# A minibinder against a PadR family regulator

The target is a PadR family transcriptional regulator from Pseudomonadota, possibly a single domain of it. The binder was a 65-residue helical minibinder. All structures and binding effects described here were predicted by computation, with no experimental measurements behind them.

Target sequence: MSLPHILLGLIAEPMSGYAIKQEFDTKLGHFWFAELSQLYPALKKLEADGLAESTAGPSSKGPPKKLYRRTDAGREELLRWLASEPGVLPIRHPYLAQVFFLGASKNPASTLAFFRELKQRLVATVQRLNAVEAGWASEDPRYPDELPEDEFYVQMTLTAGLAVHTAYCAWCDDCIARIQRRFSLA

Starting binder sequence: MPEPSPHLSPERQRRFRRAIEYFEAHPDTEEARRHLRYSQYFWANAEPDQLGDADDLLDAAERAM

Backbone model:
Amino acid sequence: MSLPHILLGLIAEPMSGYAIKQEFDTKLGHFWFAELSQLYPALKKLEADGLAESTAGPSSKGPPKKLYRRTDAGREELLRWLASEPGVLPIRHPYLAQVFFLGASKNPASTLAFFRELKQRLVATVQRLNAVEAGWASEDPRYPDELPEDEFYVQMTLTAGLAVHTAYCAWCDDCIARIQRRFSLA
Amino acid sequence: MPEPSPHLSPERQRRFRRAIEYFEAHPDTEEARRHLRYSQYFWANAEPDQLGDADDLLDAAERAM
Repeated sequence: MSLPHILLGLIAEPMSGYAIKQEFDTKLGHFWFAELSQLYPALKKLEADGLAESTAGPSSKGPPKKLYRRTDAGREELLRWLASEPGVLPIRHPYLAQVFFLGASKNPASTLAFFRELKQRLVATVQRLNAVEAGWASEDPRYPDELPEDEFYVQMTLTAGLAVHTAYCAWCDDCIARIQRRFSLA
Repeated sequence: MPEPSPHLSPERQRRFRRAIEYFEAHPDTEEARRHLRYSQYFWANAEPDQLGDADDLLDAAERAM
């Protein structure tokens, strides 16, 4: 299970549940998704297992925030996970599942529109990841090969996201062209 | 909309309703879609120990509106 270990990786310093979710979505969102309904129970379980601890955070007007930080036992568990075999698991792609069954619609114009919408969404992801790279490179002259060690590996997940989504954009173009040819569509 | 979490004050309910309606109408960026998802979660599910997180989300969402 990767979610608990990802959380241990994120909570090296005290963080609120909201801050953890933001960092999760902005930095890992192109390859890992977890809803808040999964995140909060996982944090509570880490705390119950002694792998994380919580403290009260500052509050100016509302209730105190709960801040989570990994314990020494949590760091040891993170390191054990990082030393384990690479996790190669089947990937769920909802849009590939949809594509698998598109023949049932008997509507080539509709399936062409589906691929165009899919490509538009993938292009938007590529554009967002490119903007992250450009901003990082412009703000840090150490980018990419002289980044601090932790950031060096985080940057590798950015390039993985660019590579994968760019490949799927090209795949969409090929599928669109094939549908257009087979069914004589514009 | 579903029923709000019983732990949300009327003020928090009003702020979340406003944010949800705004981001449902303006889903153009990934950030806007994140604000919508987070707001919908806390609207339905906020627990007492999450209200500080909910307030931080509302502050950030309102800045983005």

The site on the target included the helical residues Gly17, Tyr18, Lys21, Gln22, Asp25, Leu36, Ser37 and Tyr40, with Arg128 farther along the chain. A loop supplied Pro63, and a strand supplied Lys65 and Lys66. The binder faced this surface with its second and third helices. Each trial edited the working design, the best-ranked sequence at that point, and was compared with it.

## Charged and aromatic contacts of helices 2 and 3

Trial 1 made the edit D56N, which ranked worse. In the binder's third helix, Asp56 had rested against the target's Tyr18 and formed a salt bridge with Lys65. Asparagine touched both but had no charge to pair with the lysine. That loss may have contributed, although one substitution could not establish that the charge was needed.

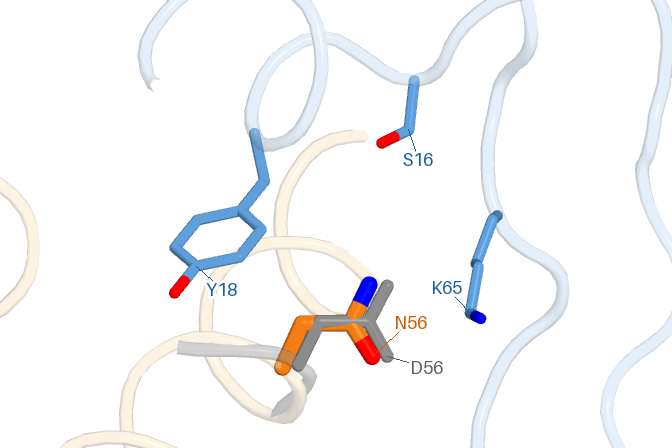
D56N beside target Ser16, Tyr18 and Lys65, with the old side chain in gray, the new one in orange and target residues in blue. In every panel, a dashed line is a polar contact in that particular model; a bond that most other predictions lack is treated as absent in the text.

Trial 2 combined R12H and F42K, and predicted affinity was lower. The binder's first helix lost a faint contact between position 12 and target Pro63. In helix 2, Phe42 had lain against target Leu36 and Tyr40, whereas lysine offered only a hydrogen bond to Tyr40. Binder Asp53 also shifted toward target Ser16 and Lys65, losing its Gly17 packing and Tyr40 hydrogen bond. Removing a ring from a hydrophobic patch was a plausible cause, but the edits were not separated.

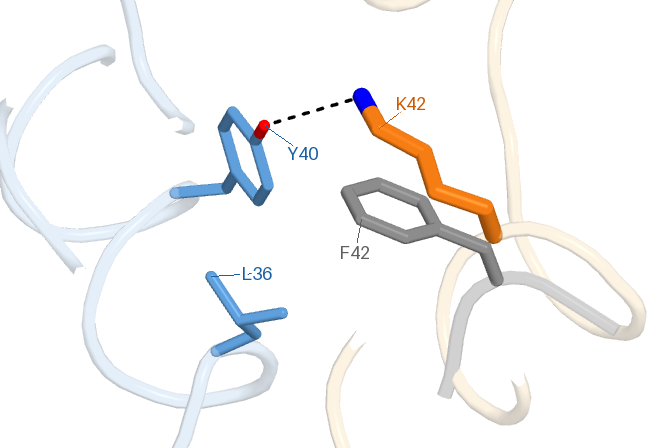
F42K with target Leu36 and Tyr40.

In trial 3, D49E together with D53T ranked far worse. Binder Asp49 had formed salt bridges with target Lys44 and Lys66. Its helix 3 neighbor Asp53 had nestled against target Gly17 and Tyr18, hydrogen bonding to their backbone and to Tyr40. The edited binder could not be placed reliably on the target, leaving it unclear which change was responsible.

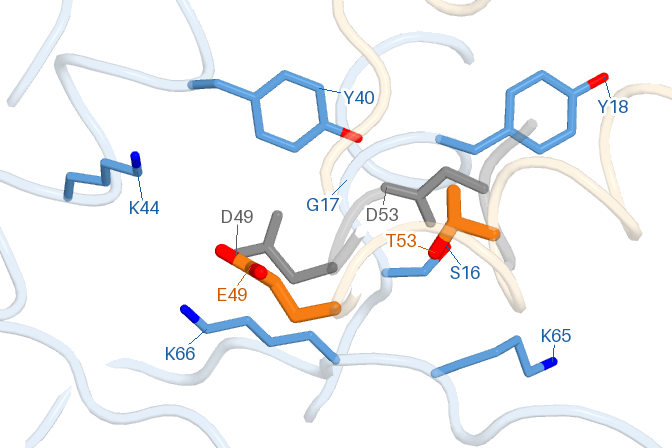
D53T and D49E among target Gly17, Tyr18, Tyr40, Lys44 and Lys66.

Trial 4 paired Y41R with A60K and was predicted to bind far worse. Binder Tyr41, in helix 2, had covered target Leu36, Ser37 and Tyr40, while Ala60, in helix 3, only grazed Tyr18. No dependable binding arrangement emerged. Replacing the well-packed ring with a flexible cation seemed the likelier problem, though the new lysine could also have mattered.

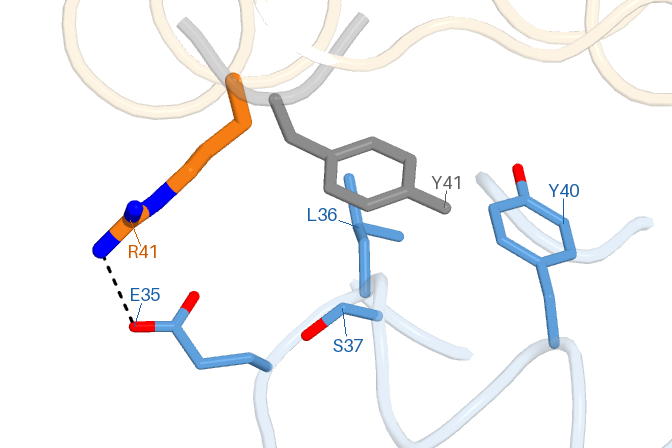
Y41R near target Leu36, Ser37 and Tyr40.

Trial 5 introduced L51I and A60M, leaving the ranking about the same. Isoleucine kept the contact that binder Leu51 had made with target Pro63, and the longer methionine reached target Tyr18 more fully than alanine had. The added hydrophobic contact brought no net gain in this pair, so the starting sequence remained the working design.

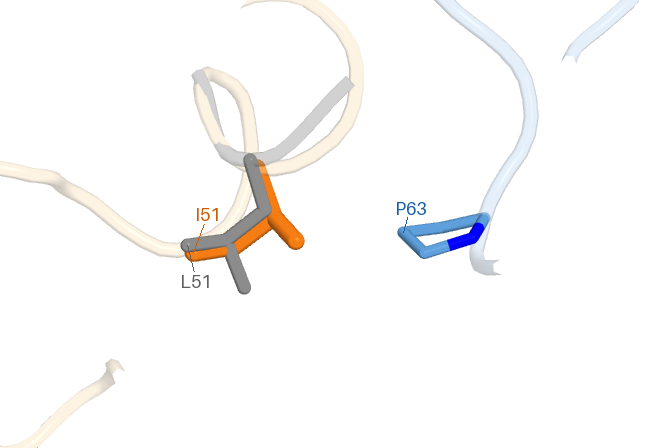
L51I next to target Pro63.

## Helix 3 against the target's Gly17 and Tyr18

Trial 6 tested D53H alone, and predicted affinity was far lower. Binder Asp53 had hydrogen bonded to the backbone of target Gly17 and Tyr18 and to Tyr40; with histidine, the model found no trustworthy placement. A small carboxylate is well suited to accepting hydrogen bonds from backbone amides near the start of a helix. Histidine and the earlier threonine probably both lacked the shape and charge for that role.

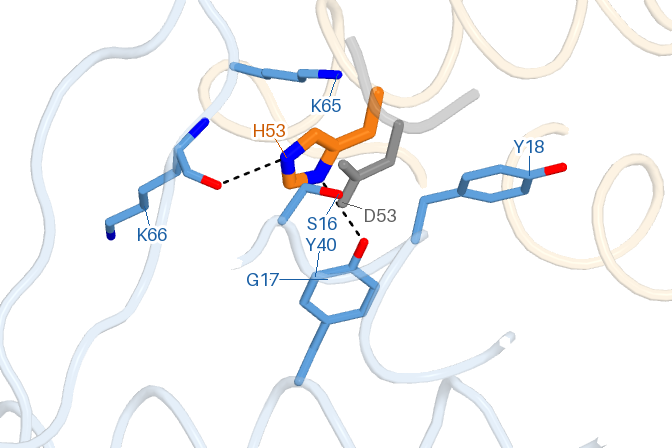
D53H with target Ser16, Gly17, Tyr18 and Tyr40.

The edit in trial 7, L57A, was computed to be favorable. Binder Leu57 had leaned on target Tyr18, and alanine still reached the ring, while binder Tyr38 lost its contact with target Leu36. The smaller side chain may have let the helix settle more comfortably, but the contacts did not explain the gain. L57A was carried into the working design.

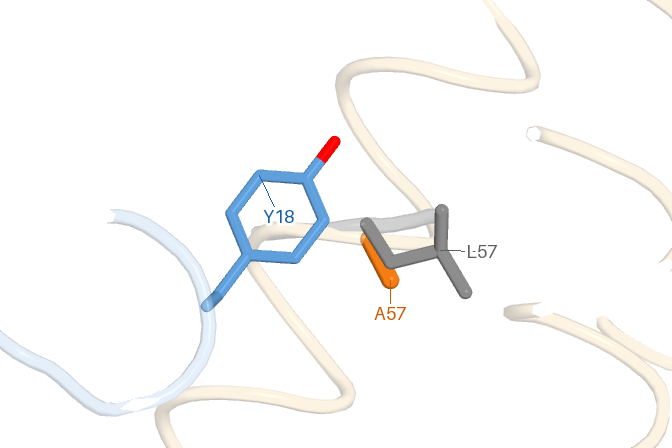
L57A beside target Tyr18.

## The Leu36–Tyr40 patch and the Pro63 loop

Trial 8, Y41F, left predicted affinity essentially unchanged. At this binder position, phenylalanine covered target Leu36, Ser37 and Tyr40 just as tyrosine had, and binder Asp56 gained some packing against target Lys65. The hydroxyl therefore appeared dispensable. Tyrosine stayed in the working design.

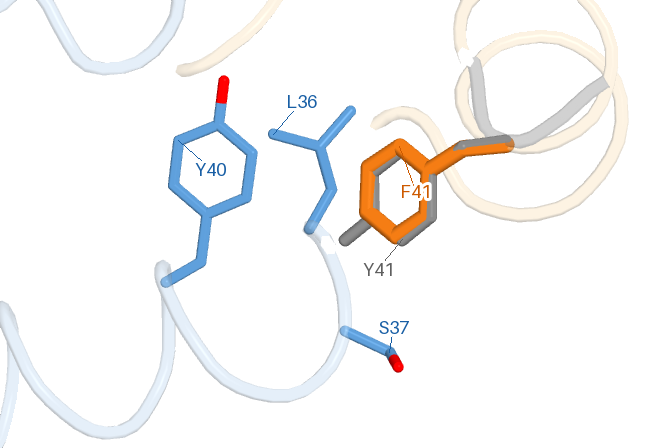
Y41F against target Leu36, Ser37 and Tyr40.

With G52A in trial 9, the binder ranked about the same. Gly52, in helix 3, had only brushed target Pro63 and Lys65, and the new methyl group made fuller contact with both. There was evidently room for it, but no clear benefit, and the edit was not kept.

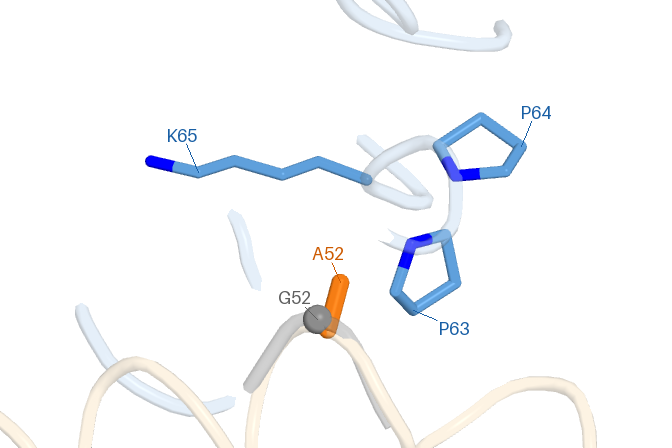
G52A near target Pro63, Pro64 and Lys65.

Trial 10 made the edit Y41L, which was computed to be strongly unfavorable. Leucine kept the binder's contact with target Leu36 but lost Ser37 and Tyr40. Set beside the phenylalanine result, this suggested that hydrophobicity was not enough: the patch seemed to need the reach and flat face of an aromatic ring.

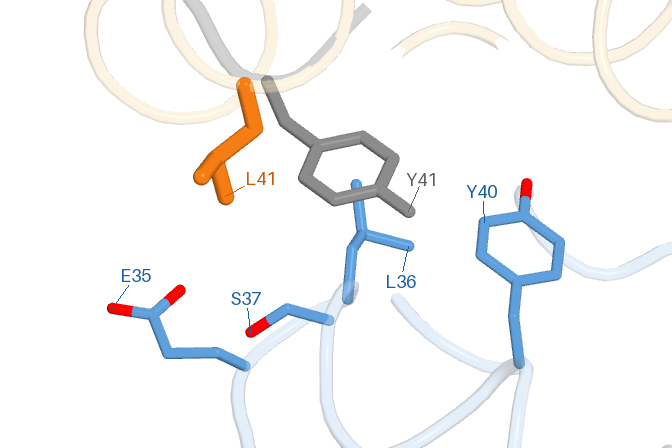
Y41L with target Glu35, Leu36, Ser37 and Tyr40.

Trial 11 combined R37E and F42Y and was predicted to bind better. In the binder's second helix, Arg37 had made only glancing contact with target Asp25 and Phe33. Glutamate formed a salt bridge with target Lys21, though it also sat near the like charge of Asp25. Binder Tyr42 kept phenylalanine's contacts with target Leu36 and Tyr40 and added a hydrogen bond to Tyr40. Either new polar interaction could have helped, and both edits joined the working design.

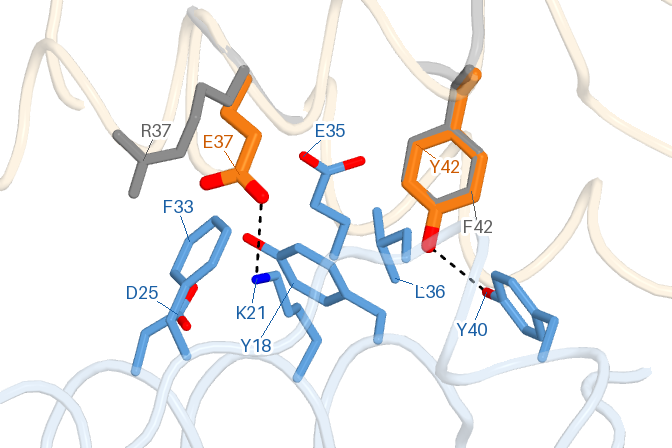
R37E and F42Y among target Lys21, Asp25, Phe33, Leu36 and Tyr40.

## The target's lysines and tyrosines

In trial 12, D56A made little difference to the ranking. Alanine kept the binder's contact with target Tyr18 and gave up the Lys65 salt bridge. That bridge thus looked optional in this design, and charge loss alone was a poor explanation for the asparagine result, which had come from an earlier sequence.

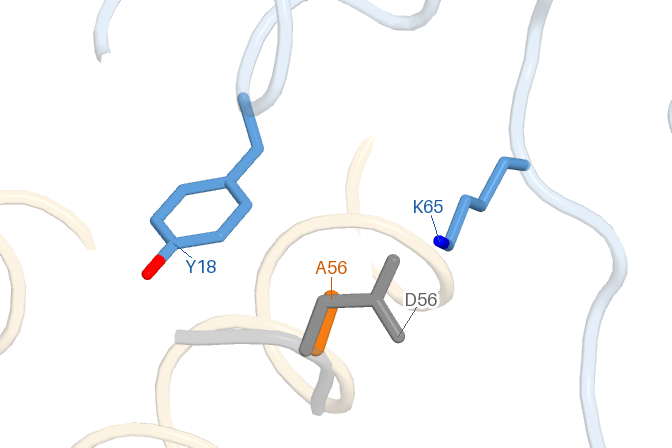
D56A beside target Tyr18 and Lys65.

Trial 13 brought together Y41M and L51V, and predicted affinity was lower. Binder Met41 reached target Leu36 and Tyr40 but missed Ser37, while Val51 still touched target Pro63. Binder Asp53 also lost its packing against target Gly17. The result fitted a preference for a ring at position 41, although a cost from valine could not be excluded.

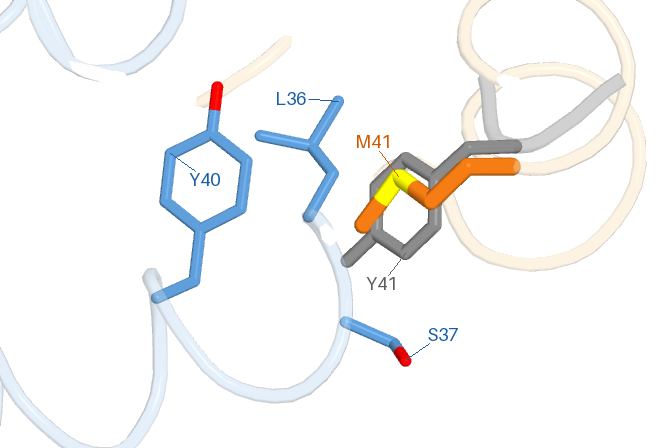
Y41M with target Leu36, Ser37 and Tyr40.

Trial 14 tested D49E by itself, and it ranked about level with the working design. Binder Asp49 had by then been packing and forming a salt bridge with target Lys66, which the longer glutamate scarcely reached. Binder Leu51 also lost contact with target Pro63. Tolerance of these losses pointed to D53T as the likely culprit in trial 3, allowing for the different background.

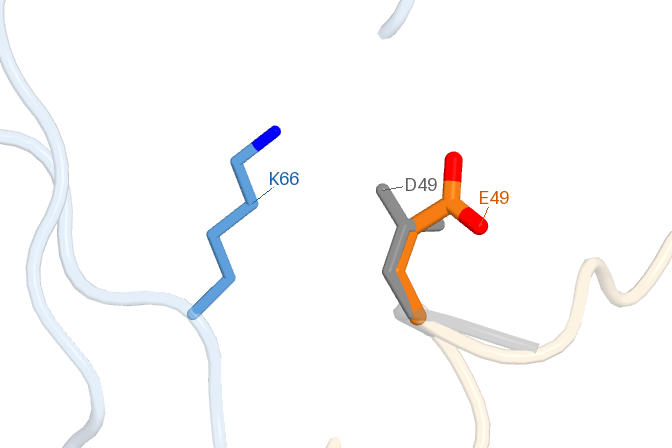
D49E near target Lys66.

Y38W, in trial 15, was computed to be unfavorable. In helix 2, binder Tyr38 had lain against target Tyr18 and Lys21 and hydrogen bonded to Asp25. Tryptophan kept that packing and extended it to Gln22 and Leu36, but lost the hydrogen bond, and binder Glu30 lost contact with target Arg128. The larger ring apparently did not compensate for those losses.

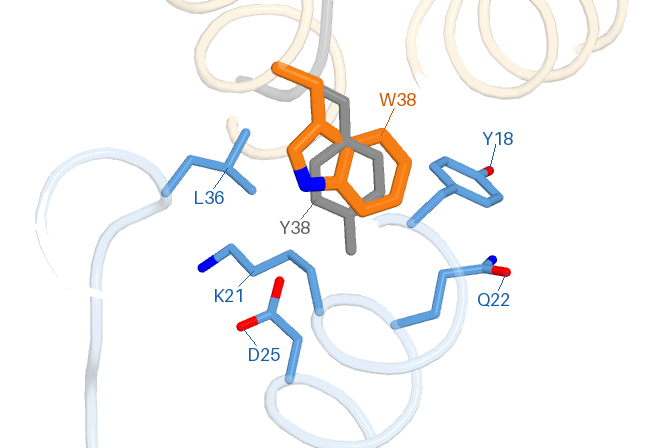
Y38W among target Tyr18, Lys21, Gln22, Asp25 and Leu36.

Trial 16 introduced Q50M, with no appreciable change in predicted affinity. Both side chains rested against target Tyr40 from the binder's third helix. Their similar length suggested that reach mattered more here than a polar tip.

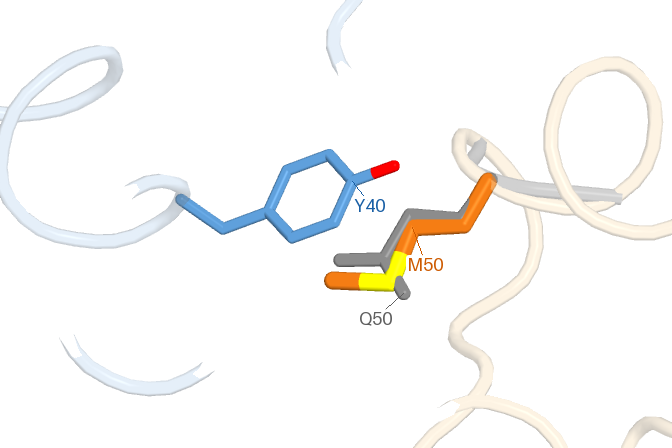
Q50M against target Tyr40.

After D56S in trial 17, the binder was predicted to bind about as well as before. Serine stayed against target Tyr18 and replaced the Lys65 salt bridge with a hydrogen bond. Like alanine, it indicated that binder position 56 could do without a charge. The working design was unchanged.

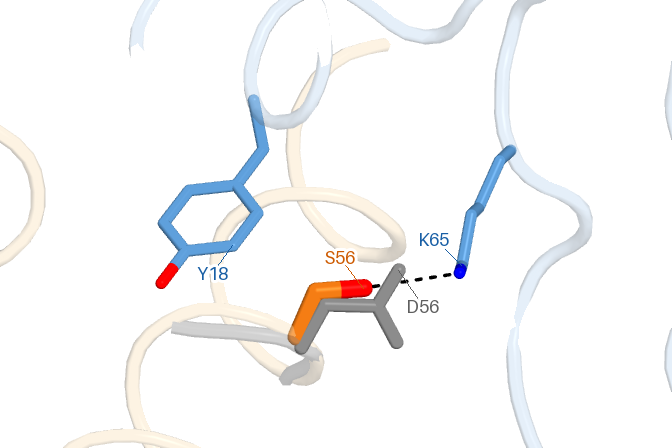
D56S with target Tyr18 and Lys65.

## The complete interface

The best design overall came from trial 11 and carried R37E, F42Y and L57A. It ranked far better than the start, and its interface was predicted with confidence.

Final binder sequence: MPEPSPHLSPERQRRFRRAIEYFEAHPDTEEARRHLEYSQYYWANAEPDQLGDADDALDAAERAM

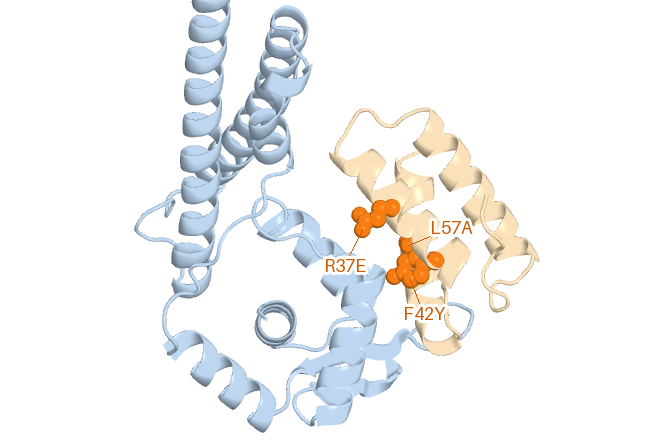
The whole final complex, with the target in pale blue, the binder in pale orange and side chains that differ from the start as orange spheres.

The predictions favored two main anchors on the binder: aspartate at 53, hydrogen bonded to the target's Gly17–Tyr18 backbone and Tyr40, and tyrosine or phenylalanine at 41, spanning target Leu36, Ser37 and Tyr40. Tyrosine was preferred over tryptophan at binder position 38, probably for its bond to target Asp25, and alanine over leucine at 57, beside target Tyr18. Binder Glu37 and Tyr42 were favored as a pair, adding polar links to target Lys21 and Tyr40.

Binder positions 49, 50, 52 and 56 were more forgiving, as were 51 and 60 when changed together to isoleucine and methionine. The predictions argued against replacing Asp53, removing the ring at 41, enlarging the ring at 38 or using asparagine at 56, and less certainly against lysine at 42. Extra hydrophobic contact alone brought no predicted gain.